# Nanobody mutations against a DUF86 domain-containing protein

The site on this bacterial DUF86 domain-containing protein is largely helical, with glutamine, glutamate and threonine mixed among nonpolar side chains. A binder has to cover the nonpolar surface while compensating the polar groups for any water it displaces.

Target sequence: MSKHDYRVTLRQIEEYAGRAQEICAGKTLDELVGDWQATLALERALEILGEAVKRLPNDLRNRYTQVEWRAIAGMRDRLIHGYDSIKHEILWNAVHEQLPTLQVTIQQMLDDLESDDTR

Starting nanobody (VHH): QVQLVETGGGLVQAGGSLRLSCATSGFTLSRAVMGWYRQAPGKERELVASIYINGITNYADSVKGRFTISRDNAKNTISLEMNSLKPDDTAVYYCNILLAGRGVEYNWGQGTQVTVSS

Predicted complex (target, then binder):
């Protein structure tokens, strides 16, 4: 993937991380459990996010180890196999424990691309 | 060097309001996830409000609907507007960085005392 290509991917990750956080904003876990429309929207947003992360090169991801890349990249598989009572906890943990670090890191990656491109 | 200075605390009657302010320097505020914490006597410091780099906010259940965190990147300030205060809100309040970019270290400031009387 060229430097130009993964810049687009990073912006997609940033966008869908923000959308996932917006869906959860102002809710408790119990309120998410009771809101099937929000749950479906959150699932889809996190799936899109996970697929975008898969498009990033491993050597790029390995430079930013503060993010649990594998957990985020595998989001679709975790949600499909999580028909049990823990699905909402997976969604909740992703939004509140993983996405804030991802967002800070994505911005750092975008900033690094601006300053490191041959200098 | 990171500096965080909390102001705006005081003594207030139950049901009253206060607005806390946090002056920040030594890091890029717009790139940081910030929070307000509180520590009551004999308890551990707890996060009560946070604001993400995209402006989305989160609150502890005990303060939801009563407290509002905000950020002014141009003034390098974080604020906490506290309404409908209860005696259980009595604590020293601190702002701090939850997450920041590479090379940012933080120390706790002095905090600002909020005392809510019945």
């Amino acid at each position: 993937m060229s430097k130009h290509d993964y810049r687009v991917t990073l912006r997609q990750i940033e966008e869908y991380a923000g959308r996932a956080q917006e869906i959860c904003a102002g809710k408790t876990l119990d309120e998410l459990v009771g809101d099937w429309q929000a749950t479906l929207a959150l699932e889809r947003a996190l799936e899109i996010l996970g697929e975008a992360v898969k498009r990033l090169p491993n050597d790029l991801r390995n430079r930013y180890t503060q993010v649990e890349w594998r957990a985020i990249a595998g989001m679709r598989d975790r949600l499909i196999h999580g028909y049990d009572s823990i699905k909402h906890e997976i969604l909740w943990n992703a939004v509140h424990e993983q996405l804030p670090t991802l967002q800070v890191t994505i911005q750092q990656m975008l900033d690094d691309l601006e300053s490191d491109d041959t200098r | 060097q990171v500096q965080l200075v909390e102001t705006g605390g005081g003594l207030v009657q139950a049901g009253g309001s206060l607005r806390l302010s946090c002056a920040t320097s030594g890091f890029t505020l717009s790139r940081a996830v910030m929070g307000w914490y509180r520590q009551a006597p004999g308890k551990e410091r707890e996060l009560v409000a946070s604001i993400y780099i995209n402006g989305i906010t989160n609150y502890a259940d005990s303060v939801k609907g009563r407290f509002t965190i905000s950020r002014d990147n141009a003034k390098n300030t974080i604020s906490l507007e506290m309404n409908s205060l209860k005696p259980d809100d009595t604590a020293v309040y601190y702002c701090n960085i939850l997450l920041a970019g590479r090379g940012v270290e933080y120390n706790w400031g002095q905090g600002t005392q909020v005392t809510v009387s019945s």

Numbering is sequential along each chain and follows no antibody scheme. All structures and effects on binding are computational predictions, and none is measured. Each mutant is built from the current lead, the best design so far, and compared with it.

## p.Ile53Ser and p.Ile56Val

Together, p.Ile53Ser and p.Ile56Val are expected to weaken binding greatly. In the starting design's CDR2, Ile53 rests on target Gln103 and Val104, and Ile56 on target Gln21 and Glu22. Both replacements remove nonpolar surface, which may explain why the mutant has no reliable pose.

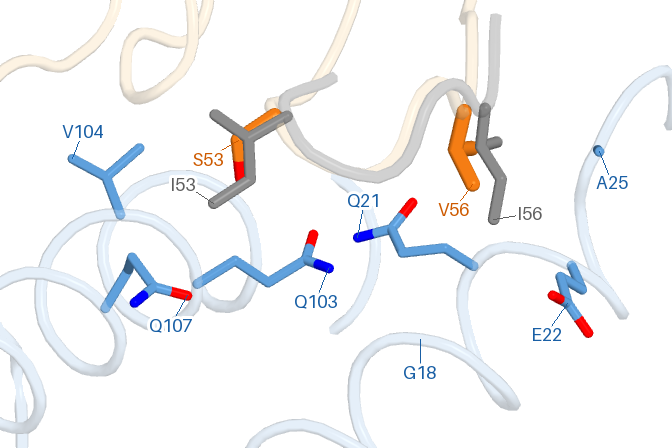
Close-up of p.Ile53Ser and p.Ile56Val with target Gln21, Glu22, Gln103 and Val104, showing old side chains in gray, new ones in orange and target residues in blue. The close-ups each come from a single predicted structure, whose polar contacts are dashed; only those that persist from model to model count as bonds in the text.

## p.Tyr52Trp and p.Asn58His

For p.Tyr52Trp with p.Asn58His, the predicted effect is strongly unfavorable. In CDR2, Tyr52 lies against target Gln21 and Pro100, while Asn58 only grazes target His96. The mutant cannot be placed with confidence. Tryptophan may be too bulky, but the two mutations cannot be judged separately.

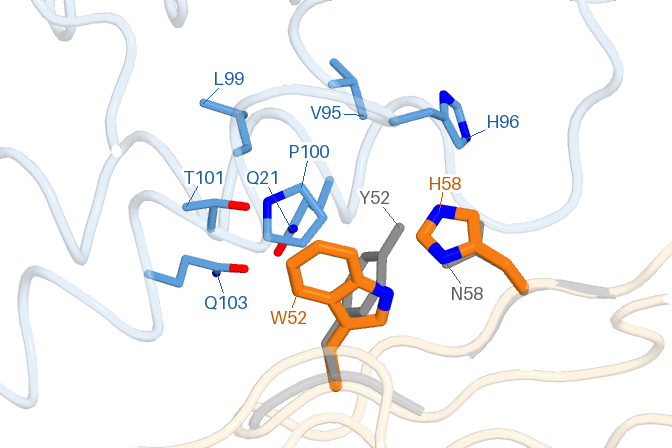
p.Tyr52Trp and p.Asn58His laid onto the earlier pose, with target Gln21, His96 and Pro100.

## p.Ile53Asn

The computed effect of p.Ile53Asn on binding is severely detrimental. The packing against target Gln103 and Val104 gives way to an uncertain pose. Asparagine is close to isoleucine in size, so the likely problem is a polar amide facing a valine that offers no hydrogen bond.

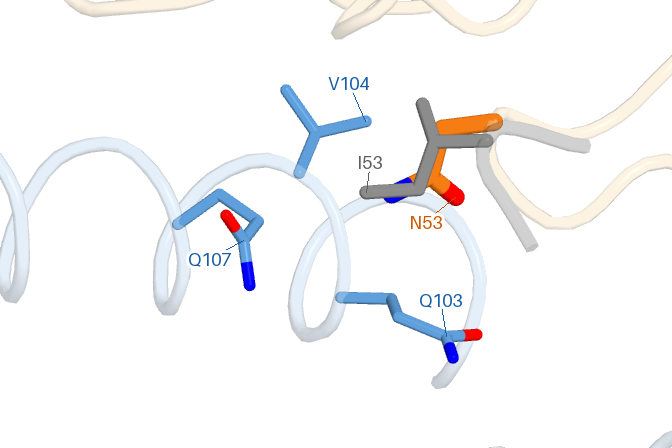
p.Ile53Asn with target Gln103, Val104 and Gln107.

## p.Tyr52Asn

Against this target, p.Tyr52Asn is modelled as highly unfavorable, and no dependable pose emerges. Aromatic rings stack well on proline, and a short amide probably cannot replace the tyrosine's cover of target Pro100 and Gln21.

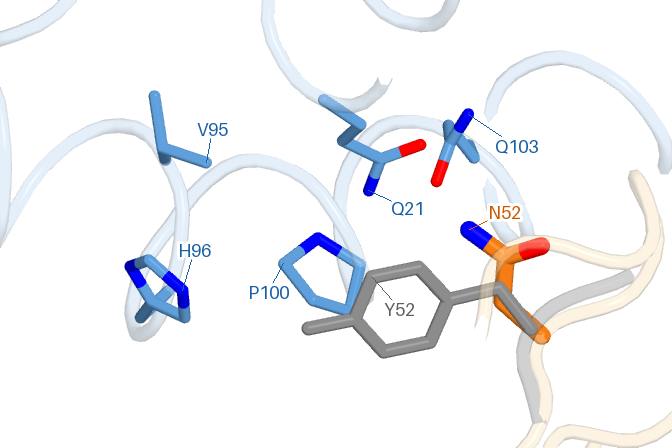
p.Tyr52Asn laid onto the earlier pose, with target Gln21, His96 and Pro100.

## p.Leu99His

With p.Leu99His, the binder is predicted to perform like the current lead. This CDR3 histidine keeps the leucine's contacts with target Pro100 and Thr101 and adds a hydrogen bond to the threonine. Binder Asn58 and Arg102 also gain hydrogen bonds, to target His96 and the Arg63 backbone. The new bonds may only repay the cost of shedding water, and the mutation is not kept.

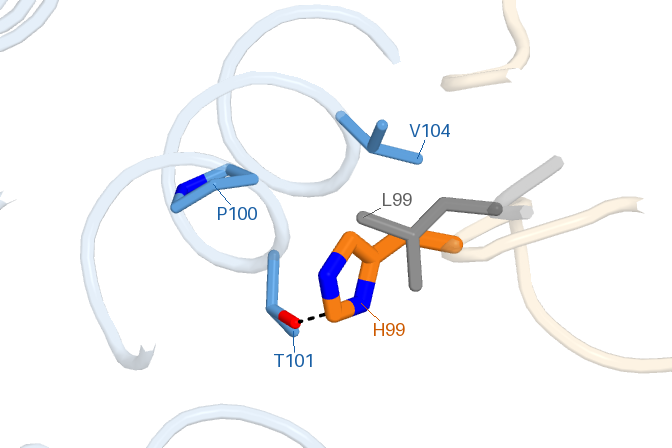
p.Leu99His with target Pro100, Thr101 and Val104.

## p.Ile53Tyr and p.Gly103Arg

Combining p.Ile53Tyr and p.Gly103Arg is expected to weaken binding sharply, and the pose becomes unreliable. Tyrosine could crowd target Gln103 and Val104, where the isoleucine sits. Binder Gly103 has no consistent target contact, but replacing it could restrict the shape of CDR3, so either mutation may be responsible.

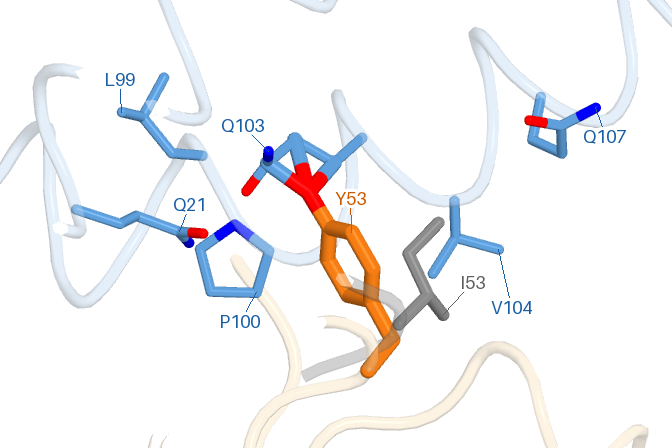
p.Ile53Tyr with target Pro100, Gln103, Val104 and Gln107.

## p.Tyr52Pro

For p.Tyr52Pro, the prediction is strongly unfavorable for binding, with no credible pose. Proline removes the aromatic ring that spans target Gln21 and Pro100, and it may also distort the CDR2 backbone.

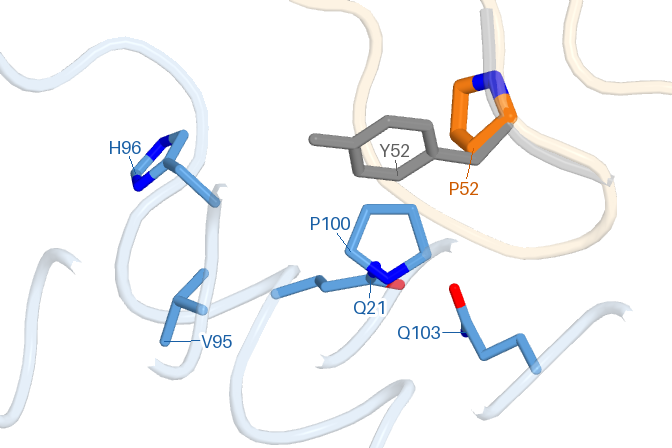
p.Tyr52Pro laid onto the earlier pose, with target Gln21, His96 and Pro100.

## p.Ile56Val

The modelled effect of p.Ile56Val alone is detrimental. Valine still meets target Gln21 and Glu22, but with one carbon fewer it presumably covers less of their aliphatic stems. The loss is smaller than when it is paired with p.Ile53Ser, which suggests that the serine adds damage of its own.

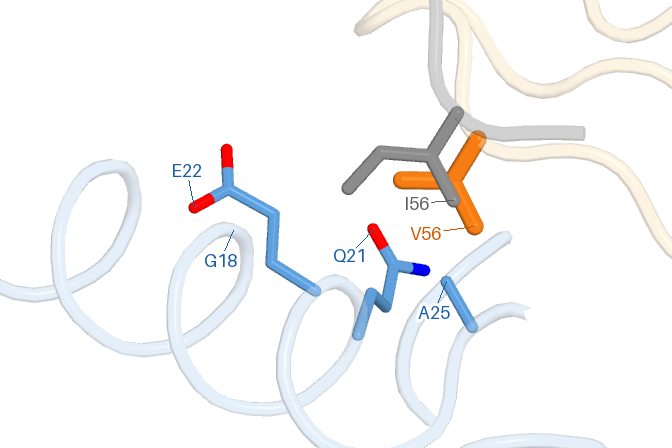
p.Ile56Val with target Gly18, Gln21, Glu22 and Ala25.

## p.Tyr52Asn and p.Gly101Ser

Toward the target, p.Tyr52Asn with p.Gly101Ser is computed to be very unfavorable, and no pose is trustworthy. Gly101 in CDR3 only brushes target Val104 and Gln108 in the current lead. Losing the tyrosine's ring from target Gln21 and Pro100 is enough to give this result, and the serine offers no rescue.

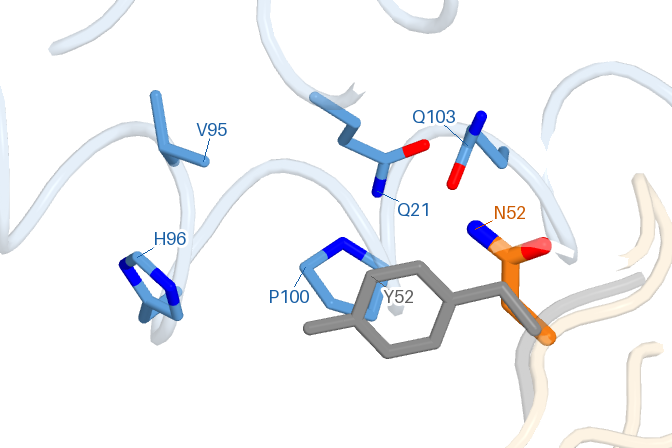
p.Tyr52Asn laid onto the earlier pose, with target Gln21, His96 and Pro100.

## p.Arg31Asp and p.Ile56Asn

Carrying p.Arg31Asp and p.Ile56Asn, the binder is predicted to fall far below the current lead. Arg31 in CDR1 lies along target Gln107 and forms a salt bridge with Asp111, which an aspartate would tend to repel. Asparagine also gives up the hydrocarbon that meets target Gln21 and Glu22. Either change could account for the unresolved pose.

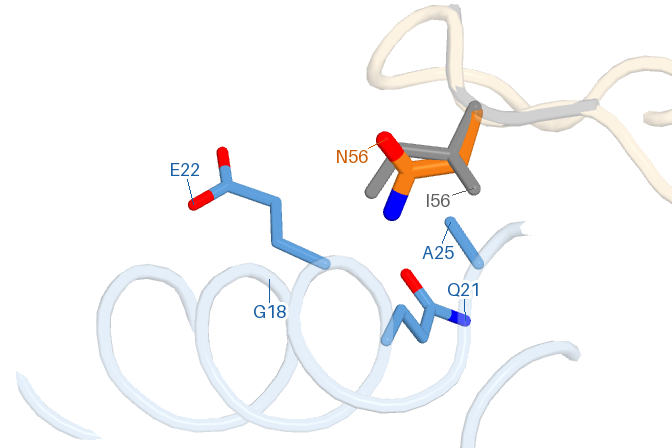
p.Ile56Asn laid onto the earlier pose, with target Gln21, Glu22 and Ala25.

## p.Ile53Leu and p.Gly101Thr

The pair p.Ile53Leu and p.Gly101Thr is expected to weaken binding. Leucine keeps the contact with target Val104 but loses Gln103. The new threonine settles against target Gln108, which also gains a hydrogen bond from the backbone of binder Arg102. Leucine's different branching may cost more than CDR3 gains, though neither mutation is isolated.

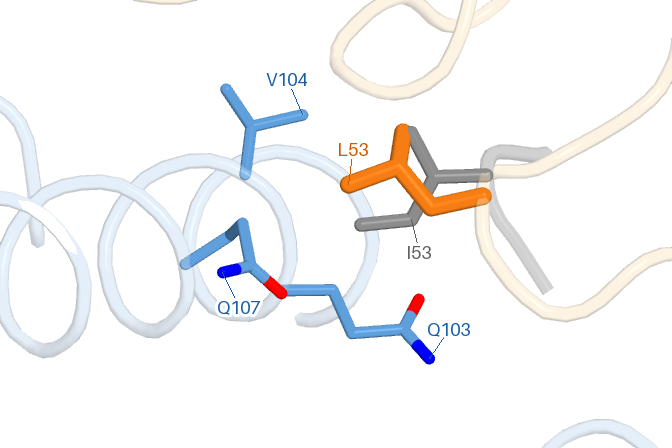
p.Ile53Leu with target Gln103, Val104 and Gln107.

## p.Ile53Tyr and p.Ile56Phe

For p.Ile53Tyr with p.Ile56Phe, the computed effect is heavily unfavorable, leaving no convincing pose. Rings replace the isoleucines that meet target Gln103 and Val104 on one side and Gln21 and Glu22 on the other. At least one probably lacks room against these helices.

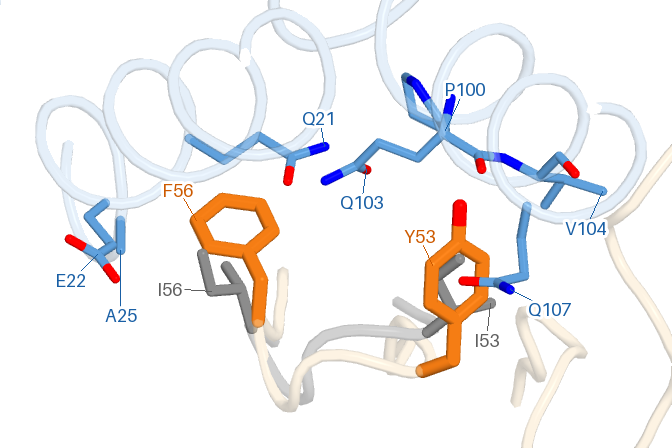
p.Ile53Tyr and p.Ile56Phe laid onto the earlier pose, with target Gln21, Glu22, Gln103 and Val104.

## p.Asn58Phe

The predicted effect of p.Asn58Phe on binding is favorable. Where the CDR2 asparagine hardly reaches target His96, phenylalanine packs against both His96 and Trp92, plausibly burying aromatic surface that was going unused.

The wider interface shifts too. Binder Tyr52 gains a hydrogen bond to target His96, Val33 meets target Pro100, and framework Asp61 meets target Thr28. Binder Arg31, Leu99 and Arg102 lose their packing on target Gln107, Pro100 and Gln108, respectively. This mutant becomes the current lead.

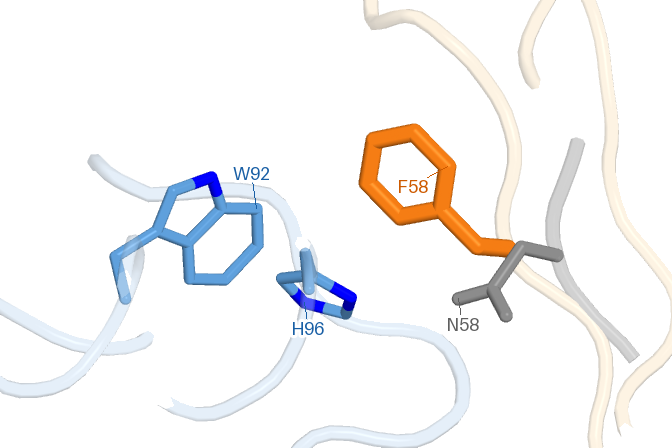
p.Asn58Phe with target Trp92 and His96.

## p.Val33Ile and p.Ile53Leu

At this site, p.Val33Ile with p.Ile53Leu is modelled as strongly unfavorable. Position 33 in CDR1 keeps target Pro100 and adds Val104, while Leu53 touches target Gln103, Val104 and Gln107, just as the current lead's isoleucine does. Binder Ile56 gains target Ala25, and Lys64 loses a hydrogen bond to the target's Lys27 backbone. These contacts do not explain so large a drop.

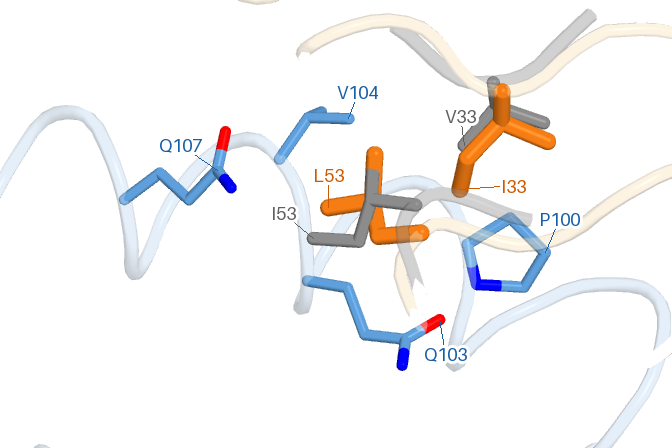
p.Val33Ile and p.Ile53Leu with target Pro100, Gln103, Val104 and Gln107.

## p.Val33Thr

With p.Val33Thr, the binder is predicted to underperform the current lead. Threonine loses the valine's contact with target Pro100 and only skims Val104. Binder Phe58 and Leu99 pick up target Cys24 and Pro100, but Tyr52 loses its hydrogen bond to target His96, and Ala100 leaves target Val104. Threonine has nearly valine's shape, so its hydroxyl probably suits this nonpolar patch poorly.

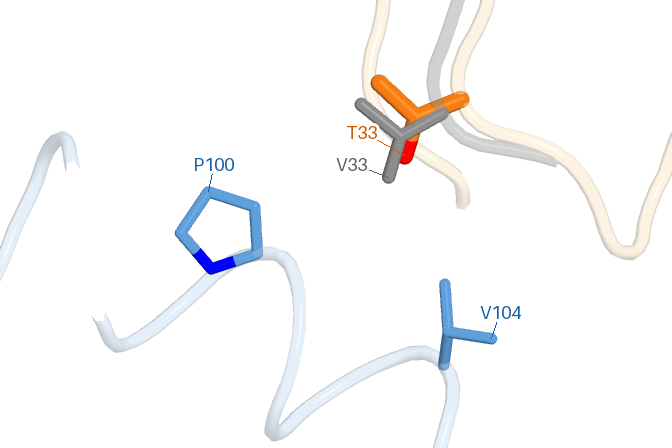
p.Val33Thr with target Pro100 and Val104.

## p.Leu99Ser and p.Gly101Asp

Together, p.Leu99Ser and p.Gly101Asp are expected to improve binding. Serine only grazes target Val104, as the leucine does in the current lead, and aspartate gives up the glycine's faint touch on target Gln108. Elsewhere, binder Val104 gains packing on target Val104 and Gln108, and Ile56 reaches target Ala25. Binder Ala100 loses target Val104, and Lys64 loses its bond to the target's Lys27 backbone.

The benefit may come from CDR3 settling differently, and it cannot be assigned to either mutation. Both are carried forward in the current lead.

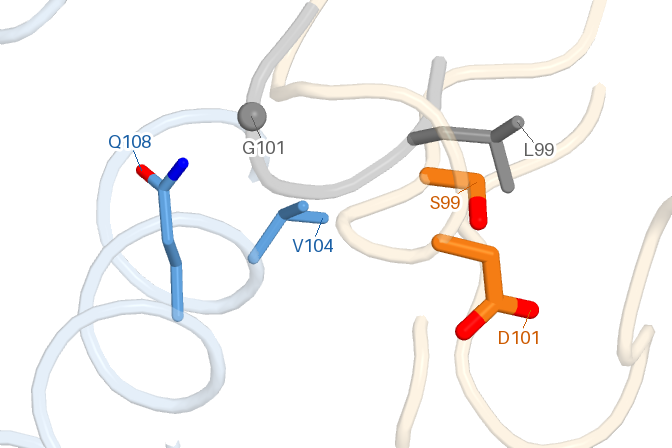
p.Leu99Ser and p.Gly101Asp with target Val104 and Gln108.

## p.Ser99Trp

For p.Ser99Trp, the predicted effect is strongly unfavorable, and the pose is no longer well defined. The serine's light contact with target Val104 evidently does not signal a pocket waiting to be filled. Leucine, histidine and serine are all accommodated here, so tryptophan may exceed the available space.

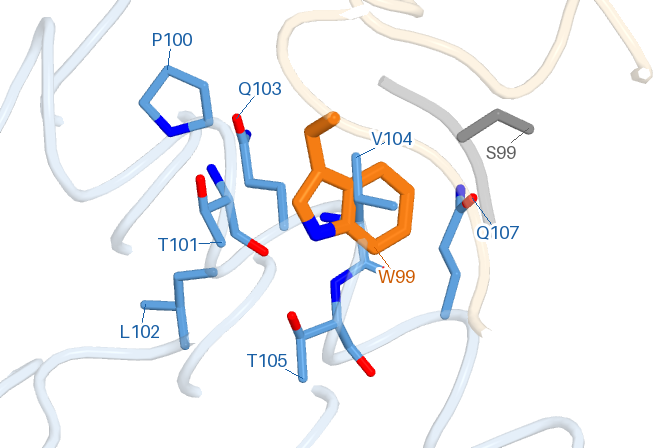
p.Ser99Trp laid onto the earlier pose, with target Pro100, Thr101 and Val104.

## p.Tyr52Ser and p.Ser99Phe

The computed effect of p.Tyr52Ser with p.Ser99Phe is severely detrimental, with no reliable placement on the target. Serine is too short to reproduce the tyrosine's packing on target Gln21 and Pro100 and its hydrogen bond to His96. That loss could suffice, so any crowding by phenylalanine near target Val104 remains uncertain.

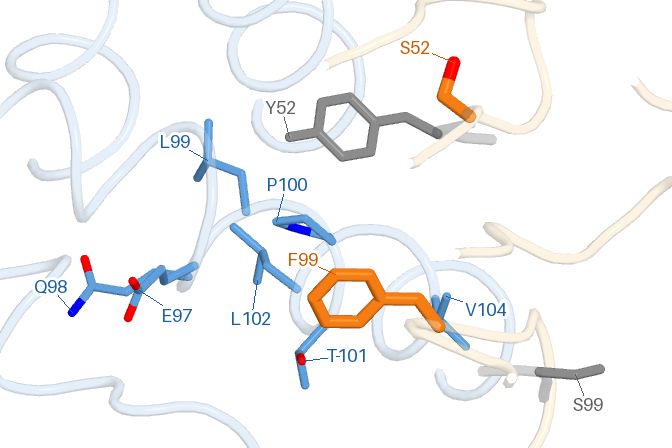
p.Tyr52Ser and p.Ser99Phe laid onto the earlier pose, with target Pro100, Thr101 and Val104.

## The resulting design and the target's preferences

The best design overall carries p.Asn58Phe, p.Leu99Ser and p.Gly101Asp. It is predicted to bind better than the starting nanobody, and its interface is modelled with moderate confidence.

Final sequence: QVQLVETGGGLVQAGGSLRLSCATSGFTLSRAVMGWYRQAPGKERELVASIYINGITFYADSVKGRFTISRDNAKNTISLEMNSLKPDDTAVYYCNILSADRGVEYNWGQGTQVTVSS

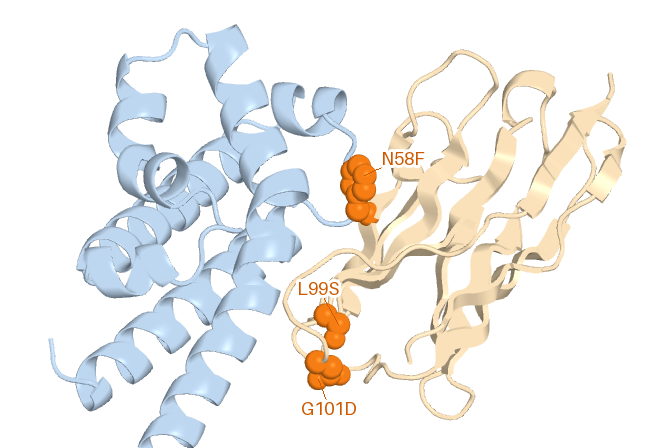
The whole final complex, with the target in pale blue, the binder in pale orange and the side chains that differ from the start as orange spheres.

The predictions favor an interface carried by CDR2. They prefer tyrosine at binder position 52, against target Gln21, Pro100 and His96, and phenylalanine at 58, against target Trp92 and His96. Isoleucine fares best at 53, on target Gln103, Val104 and Gln107, and at 56, on target Gln21, Glu22 and Ala25. In CDR1, valine at 33 suits target Pro100 and Val104.

Polar contacts surround this core. Binder Arg31 pairs with target Asp111, Asn54 hydrogen-bonds to target Gln21, and framework Lys64 engages target Glu31 and the Gly26 backbone, although none of these is tested alone. In CDR3, the models favor Ser99 and Asp101 as a pair, with Leu98, Ala100 and Val104 supplying the packing along the target helix from Thr101 to Gln108.

The predictions argue against replacing binder Tyr52, putting polar side chains at 33 or 53, shortening Ile56 or placing tryptophan at 99. Leucine or tyrosine at 53, phenylalanine at 56 and charge reversal at 31 also warrant caution, though each appears only in a double mutant.